An exposed leucine, sitting at the start of a helix among several aspartates, is the landmark of this site on a response regulator from Methylobacterium.

Target sequence: MEPSSPITTYRCICESVSHPEPCALVVDDDGLIRMDAMDILQDAGFRTFEASDGDKAMTLLAREHAVIVLLFTDVQMPGTRNGFAVARETASRWPHIAIVVASGHVRPEPGEMPEVARFIGKPFTSDMVHDHLRDILPDGRKPAPLRNREQAGSAP

Starting minibinder, 89 residues: GLEKEGKDKADELEKSLKERVKEAIKELPKLSQKQKRKFKADIRYEGVKGFVEIKNKYGYESPEFAKSVKDLDKKLVEILEKLKRKVEQ

Here is the predicted structure of the unmutated complex.
């Protein structure tokens, strides 16, 4: 006998549905190449962390993995971990992190990098990197420029 | 040794390219932000391309590495000037 009322009940308190700026980690022992990759990712809308070797990369990932959605790593680096080792450990421990492995002269052998990782050759262009990221990141983890038909500085 | 010399030259190349691009952007105040991004991306791509070729051929500890990086730095100056003229057209 109570009057019927349509009530829209929101679930419990949710964080904003808008995606905060996603973070990427760039790992490369060559400062010029690392900076270029960081610029490319920043132009795509990522915030960036950087590391100059795999061991520093793993320390940073252990601390910041909750906010990192992308690992962009070189293969050949000094120290105890190369880029394949960083990629495998990241895929095992933090599967939410998309992985791109970049190299100028090392091609991955079967099983050398995790199956979910993507390989990109050096030198890479902004378009190559952005196209790969559109393919491997779900829309909820993409910065806004990558969610629309973003290309070499123009939209369709 | 040669490895340290090679790594120092790589660091010098990075620093000099950063500074030249910064100065070139100051000389081009009329460029939009999109145009500045493309200008920087174009010259950085050329730098990375040349550097990867040197690393593929020689490696840091090769006696030819430092000379090749120095030659690349000179080539990048020429490329930068061409890009500046293109956008000043």
């Amino acid at each position: 006998m109570e009057p019927s009322s349509p009530i829209t009940t929101y679930r419990c308190i949710c964080e904003s549905v808008s995606h905060p700026e996603p973070c990427a980690l760039v790992v490369d022992d060559d400062g010029l190449i690392r900076m270029d990759a960081m610029d490319i990712l920043q132009d795509a809308g990522f915030r960036t962390f950087e590391a100059s070797d795999g061991d520093k990369a793993m320390t940073l990932l252990a601390r910041e993995h909750a906010v990192i959605v992308l690992l962009f790593t070189d293969v050949q680096m000094p120290g105890t971990r190369n880029g394949f080792a960083v990629a495998r450990e990241t895929a095992s421990r933090w599967p939410h992190i998309a992985i791109v492995v970049a190299s100028g002269h090392v091609r991955p052998e079967p099983g050398e990098m995790p199956e979910v990782a993507r390989f990109i050759g050096k030198p890479f262009t902004s378009d190559m990197v952005h196209d790969h990221l559109r393919d491997i990141l779900p829309d909820g983890r993409k910065p806004a420029p990558l969610r629309n038909r973003e290309q070499a500085g123009s939209a369709p | 040794g040669l490895e340290k010399e090679g790594k120092d030259k790589a660091d010098e190349l990075e620093k000099s390219l950063k500074e030249r691009v910064k100065e070139a952007i100051k000389e081009l105040p009329k460029l939009s932000q999109k145009q500045k991004r493309k200008f920087k991306a174009d010259i950085r791509y050329e730098g990375v391309k040349g550097f990867v070729e040197i690393k593929n051929k020689y490696g840091y500890e090769s006696p030819e590495f430092a000379k090749s990086v120095k030659d690349l730095d000179k080539k990048l100056v020429e490329i930068l000037e061409k890009l500046k003229r293109k956008v000043e057209q």

All structures and binding calls here are computed, and none has been checked by experiment.

That leucine is target Leu32. At the start, binder helix 1 leans on it while helix 2 runs past target Asp30, Ile33, Asp36, Asp39 and Pro123. Every mutation is in the binder, and each mutant is made from and compared with the working design, meaning the best so far.

## Mutant 1

With leucine in place of Phe39 and alanine in place of Gly47, predicted binding is about unchanged. Both sit in helix 2. Position 39 has no steady target contact either way, while alanine's methyl turns a glancing touch on target Leu32 into packing, without evident benefit. Neither is kept.

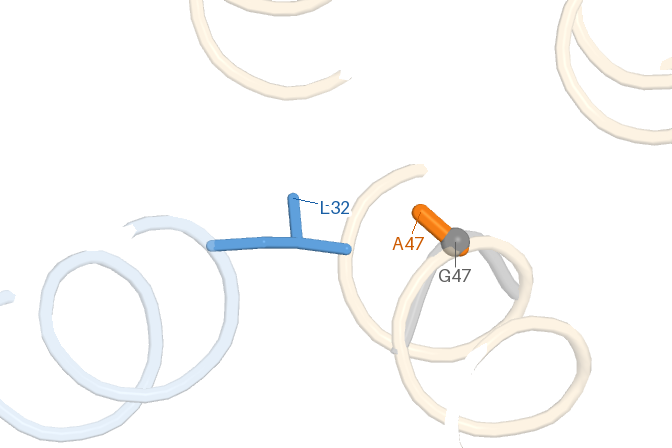
Alanine in place of Gly47 beside target Leu32, with old side chains gray, new ones orange and target residues blue. Dashes in these pictures mark polar contacts in a single prediction; the text follows the consensus of the predictions, so the two can differ.

## Mutant 2

Isoleucine in place of Tyr45 and leucine in place of Phe51 give a far poorer predicted binder. Tyr45 covers target Pro123, Phe124 and Thr125, and Phe51 spans target Asp30, Leu32 and Ile33. The mutant docks differently, with isoleucine grazing Asp39 and leucine reaching only Leu32. The smaller side chains probably cannot cover the same surface.

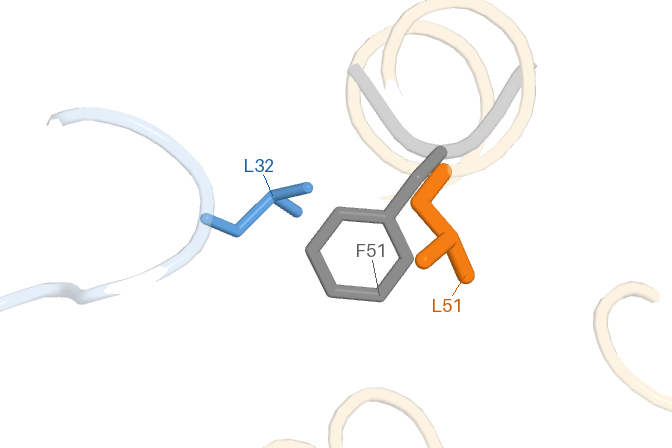
Leucine in place of Phe51 near target Leu32, the old binder overlaid on the new pose.

## Mutant 3

For methionine in place of Lys49 and lysine in place of both Phe51 and Tyr60, the computed verdict is strongly unfavorable. Lys51 forms a salt bridge to target Asp30 but gives up the ring's packing. Position 49 leaves target Pro123, and loop position 60 loses its hydrogen bond to Asp30. The new charge pair apparently cannot compensate.

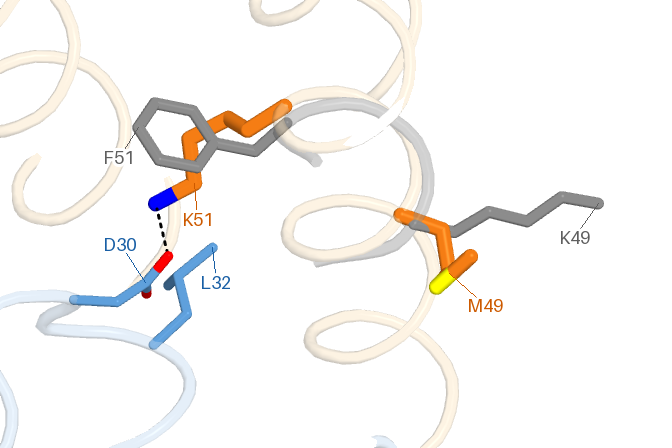
Lysine in place of Phe51 and methionine in place of Lys49, with target Asp30 and Leu32, the old binder overlaid on the new pose.

## Mutant 4

The form with tryptophan in place of Glu14 and threonine in place of Asn56 is predicted to grip far less tightly. Glu14, in helix 1, normally rests on target Gly31, Leu32 and Met35, and Asn56 hydrogen-bonds to target His105. The mutant cannot be placed reliably, so the cause stays open.

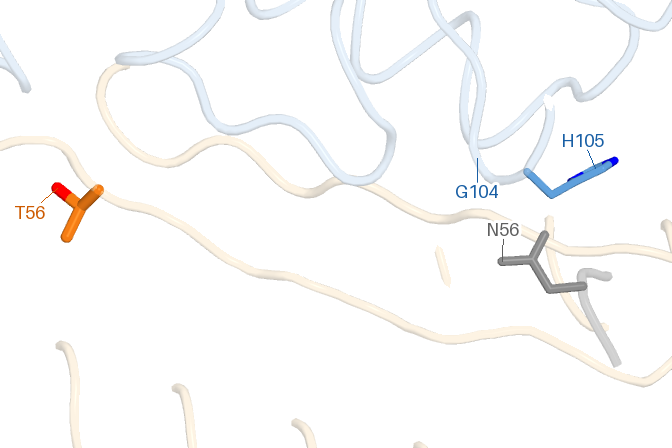
Threonine in place of Asn56, overlaid on the earlier pose near target Gly104 and His105.

## Mutant 5

With threonine in place of Lys18 and isoleucine in place of Val48, modelled affinity falls sharply. Position 18 nearly loses target Met35. Ile48 keeps target Ile33 and Asp36 and adds Leu32 and Pro123, while binder Lys40 gains a salt bridge to target Asp39. These contacts do not readily explain the drop.

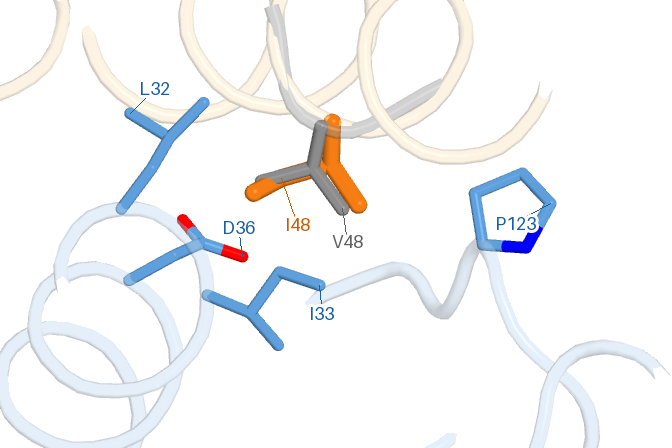
Isoleucine in place of Val48 among target Leu32, Ile33, Asp36 and Pro123.

## Mutant 6

Methionine in place of Arg37, glutamine in place of Lys49 and leucine in place of Tyr60 greatly weaken predicted binding. The first two still lie against target Asp43 and Pro123, respectively, but leucine cannot hydrogen-bond to target Asp30. That loss may matter, as may removing positive charge near an acidic surface.

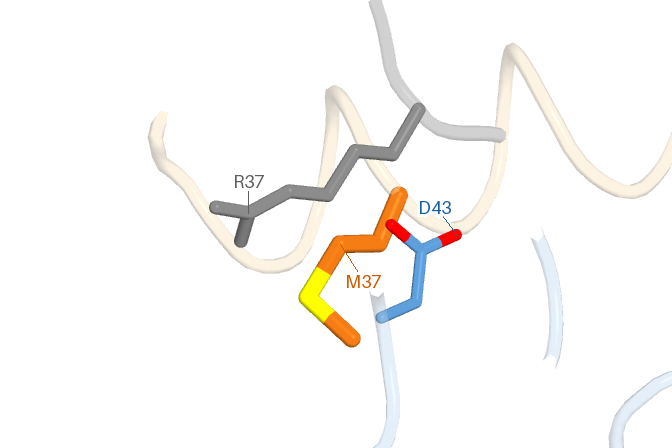
Methionine in place of Arg37 against target Asp43.

## Mutant 7

Tyrosine in place of Arg44 and methionine in place of Glu81 give a better predicted binder. Tyr44 gives up arginine's salt bridge to target Asp39 but extends its packing from Asp36 and Asp39 to Met35, and binder Lys40 takes over the bridge. Position 81, in helix 3, has no steady target contact before or after. The credit cannot be divided, and both mutations enter the working design.

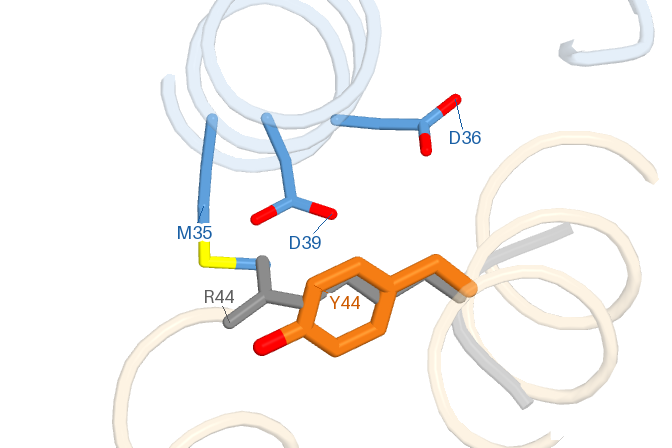
Tyrosine in place of Arg44 against target Met35, Asp36 and Asp39.

## Mutant 8

For tyrosine in place of Leu13, alanine in place of Glu14 and glutamate in place of Lys40, the computed verdict is strongly unfavorable. No dependable pose emerges. Leu13 only grazes target Leu32, but alanine shortens a side chain that packs there, and Glu40 would plausibly repel target Asp39, the lysine's partner.

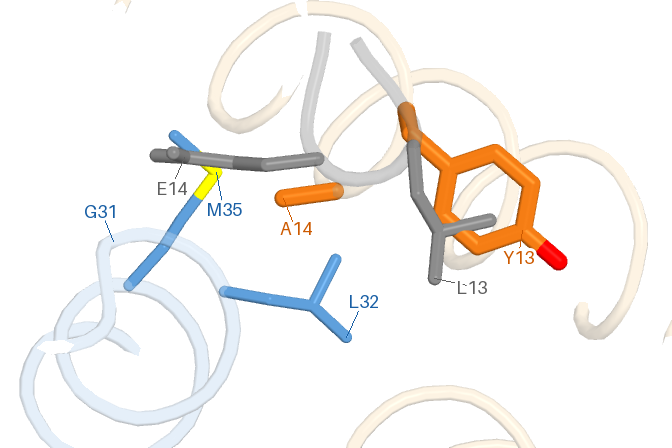
Alanine in place of Glu14 and tyrosine in place of Leu13, with target Gly31, Leu32 and Met35.

## Mutant 9

The form with tyrosine in place of Lys40, arginine in place of Tyr44 and asparagine in place of Tyr45 is predicted to grip more tightly. Tyr40 lies against target Asp39, with a hydrogen bond replacing lysine's salt bridge, and the restored Arg44 pairs with both Asp36 and Asp39. Asn45 merely brushes target Phe124, giving up tyrosine's broad packing.

The binder also shifts. Its Glu14 leaves the target, Val48 reaches target Leu32, and Tyr60 now hydrogen-bonds to target Gln76 and rests on His105. Helix 3 lies along the target in this pose, so the gain may reflect the whole rearrangement. All three mutations carry forward.

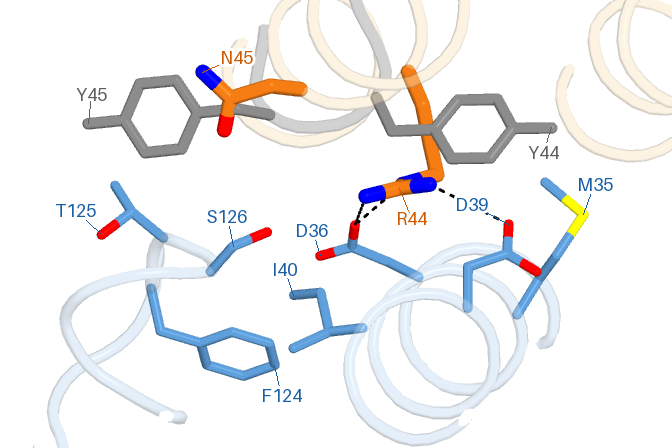
Arginine in place of Tyr44 and asparagine in place of Tyr45, with target residues including Asp36, Asp39 and Phe124.

## Mutant 10

With histidine in place of both Tyr60 and Asp73, modelled affinity drops steeply. His60 loses target Gln76 and His105. Asp73, in helix 3, hydrogen-bonds to the backbone of target Gly31 and Leu32, whereas His73 sits by target Lys122, Pro123 and Phe124 in a shifted pose. Aspartate probably suits the free backbone amides at the start of the target helix.

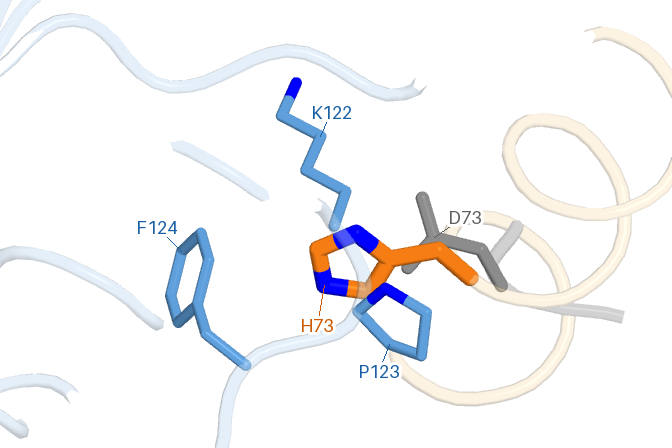
Histidine in place of Asp73 by target Lys122, Pro123 and Phe124, the old binder overlaid on the new pose.

## Mutant 11

Isoleucine in place of Val48, lysine in place of Tyr60 and glutamate in place of Asp73 leave predicted binding much weaker. Ile48 keeps valine's partners, but Lys60 loses tyrosine's. The longer Glu73 retains the backbone bond to target Gly31, loses that to Leu32 and stays near negatively charged Asp30. Either loss could contribute.

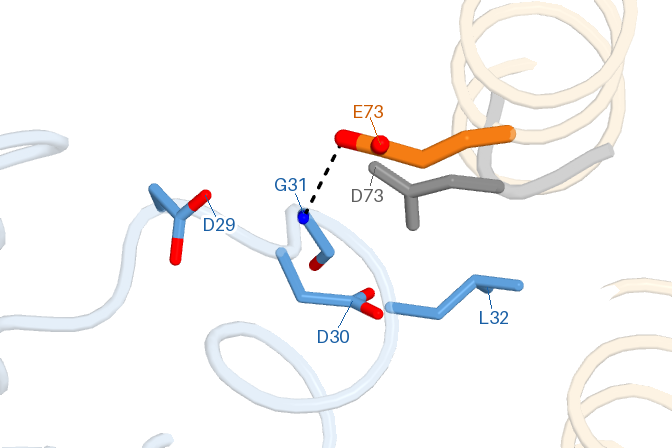
Glutamate in place of Asp73 beside target Asp29, Asp30, Gly31 and Leu32.

## Mutant 12

Lysine in place of Ser16 and tyrosine in place of Asn45 give a far poorer predicted binder, with no trustworthy pose. Ser16 has no steady target contact, and Asn45 only skims target Phe124. Tyrosine fits the earlier designs but may not suit the shifted arrangement.

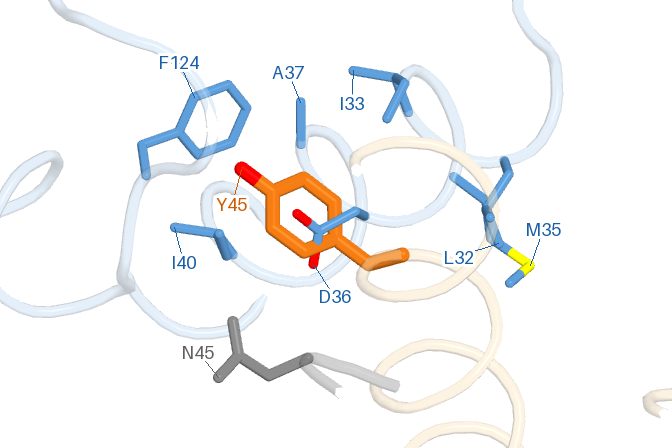
Tyrosine in place of Asn45, overlaid on the earlier pose near target Ile33, Asp36, Ile40 and Phe124.

## Mutant 13

For asparagine in place of Arg37, tyrosine in place of Asn45 and leucine in place of Ile79, the computed verdict is strongly unfavorable. Positions 37 and 79 stay off the interface. Tyr45 settles on target Phe124 and Thr125, but the binder moves, breaking the bonds from Tyr40 to target Asp39 and from Tyr60 to target Gln76. This again implicates Tyr45 without isolating it.

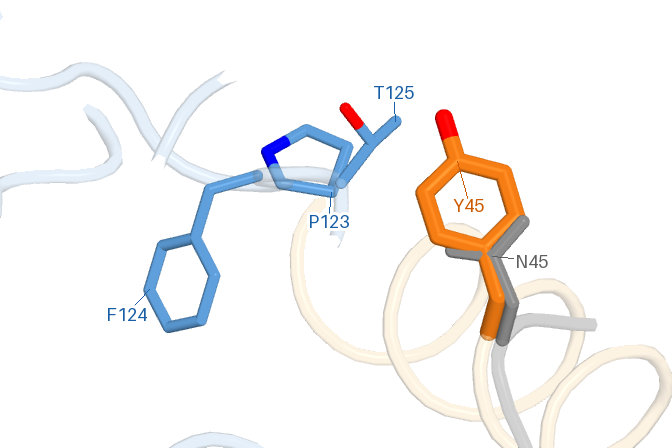
Tyrosine in place of Asn45 by target Pro123, Phe124 and Thr125.

## Mutant 14

The form with tyrosine in place of Lys49 and methionine in place of Leu76 is expected to hold far less tightly. The original residues rest on target Pro123 and Leu32, respectively. Both spots may be sensitive to shape, but the mutant's placement is too uncertain to tell.

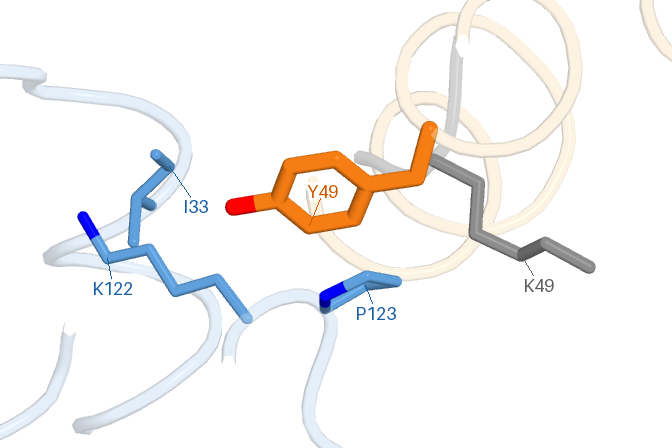
Tyrosine in place of Lys49 near target Ile33, Lys122 and Pro123.

## Mutant 15

With phenylalanine in place of Tyr40 and arginine in place of Lys70, modelled affinity declines. Lacking the hydroxyl, Phe40 loses the hydrogen bond to target Asp39 and hardly reaches it. Lys70 forms salt bridges to target Asp29 and Asp30 and bonds to the Asp29 backbone, while arginine makes no lasting contact. Positive charge alone seems insufficient there.

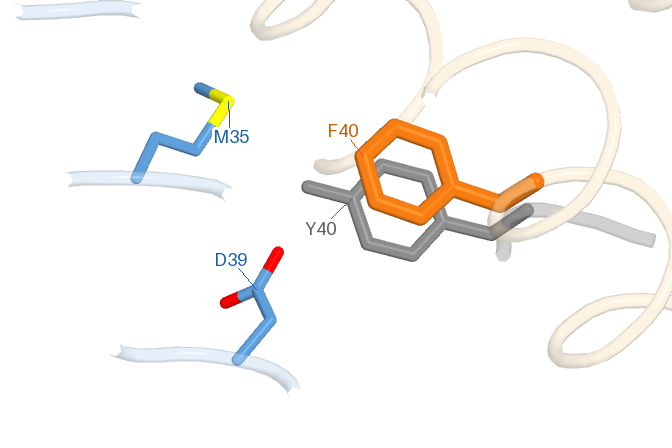
Phenylalanine in place of Tyr40 near target Met35 and Asp39.

## Mutant 16

Leucine in place of Asn56 and tyrosine in place of Val77 greatly weaken predicted binding and leave the pose unresolved. Asn56 lightly touches target Gly104 and His105, and Val77 sits against target Gly31 and Leu32. Such a close approach to glycine may leave no room for a ring.

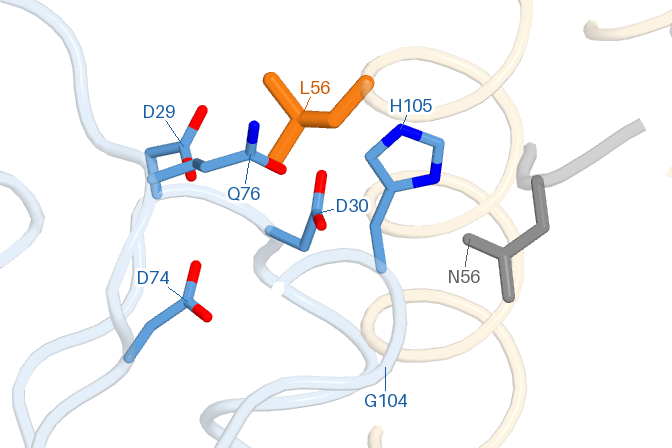
Leucine in place of Asn56, overlaid on the earlier pose near target Gln76, Gly104 and His105.

## Mutant 17

Tyrosine in place of Asn56 and tryptophan in place of Val77 give a far poorer predicted binder. It docks differently, with Tyr56 on target Lys122 and Pro123 and Trp77 holding none of valine's contacts. Crowding at 77 would fit again, though position 56 changes in both mutants.

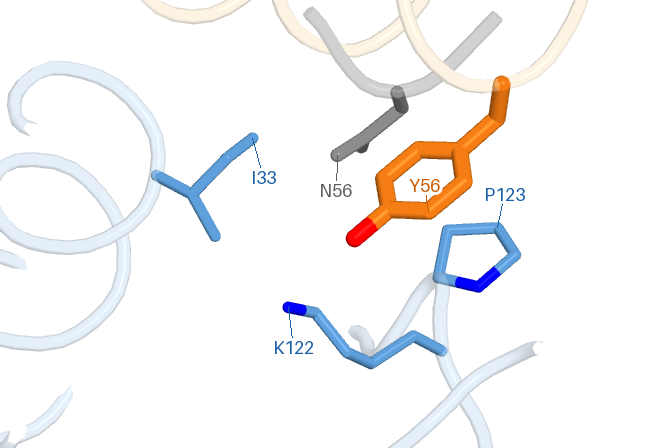
Tyrosine in place of Asn56 by target Ile33, Lys122 and Pro123, the old binder overlaid on the new pose.

## Mutant 18

For phenylalanine in place of Tyr40, asparagine in place of Asp73 and threonine in place of Val77, the computed verdict is strongly unfavorable. Without a credible pose, the reasons are guesses. Shapes barely change, but the mutations remove the hydroxyl serving target Asp39, neutralize the partner of the Gly31 and Leu32 backbone, and make a nonpolar contact polar.

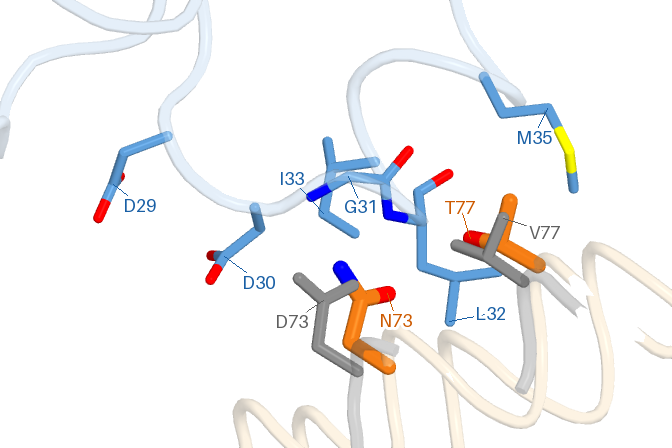
Asparagine in place of Asp73 and threonine in place of Val77, overlaid on the earlier pose near target Asp30, Gly31 and Leu32.

## What the predictions favor

The best design is mutant 9, predicted to bind far better than the start. It carries tyrosine in place of Lys40, asparagine in place of Tyr45 and methionine in place of Glu81.

Final sequence: GLEKEGKDKADELEKSLKERVKEAIKELPKLSQKQKRKFYADIRNEGVKGFVEIKNKYGYESPEFAKSVKDLDKKLVEILMKLKRKVEQ

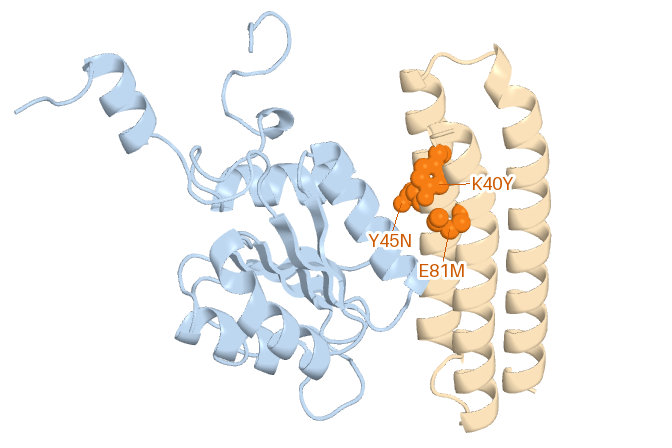
The final complex, with the target pale blue, the binder pale orange and side chains that differ from the start as orange spheres.

The predictions favor nonpolar cover for target Leu32 from binder Val48, Phe51, Leu76 and Val77. Beside it, binder Leu80 and Met81 cover target Met35, and binder Lys49 and Val52 rest on target Pro123.

The acidic rim takes well-placed cations and hydrogen-bond donors: binder Lys55 and Lys70 at target Asp29 and Asp30, and binder Tyr40, Arg44 and Lys84 around target Asp36 and Asp39. Tyrosine is favored at binder position 60, reaching target Gln76 and His105, and aspartate at 73, meeting the target backbone.

Since the mutations come in groups, the warnings are tentative: avoid losing the rings at binder positions 51 and 60, enlarging 48 or 77, replacing Asp73, putting an acid at 40, or restoring tyrosine at 45 once helix 3 is engaged.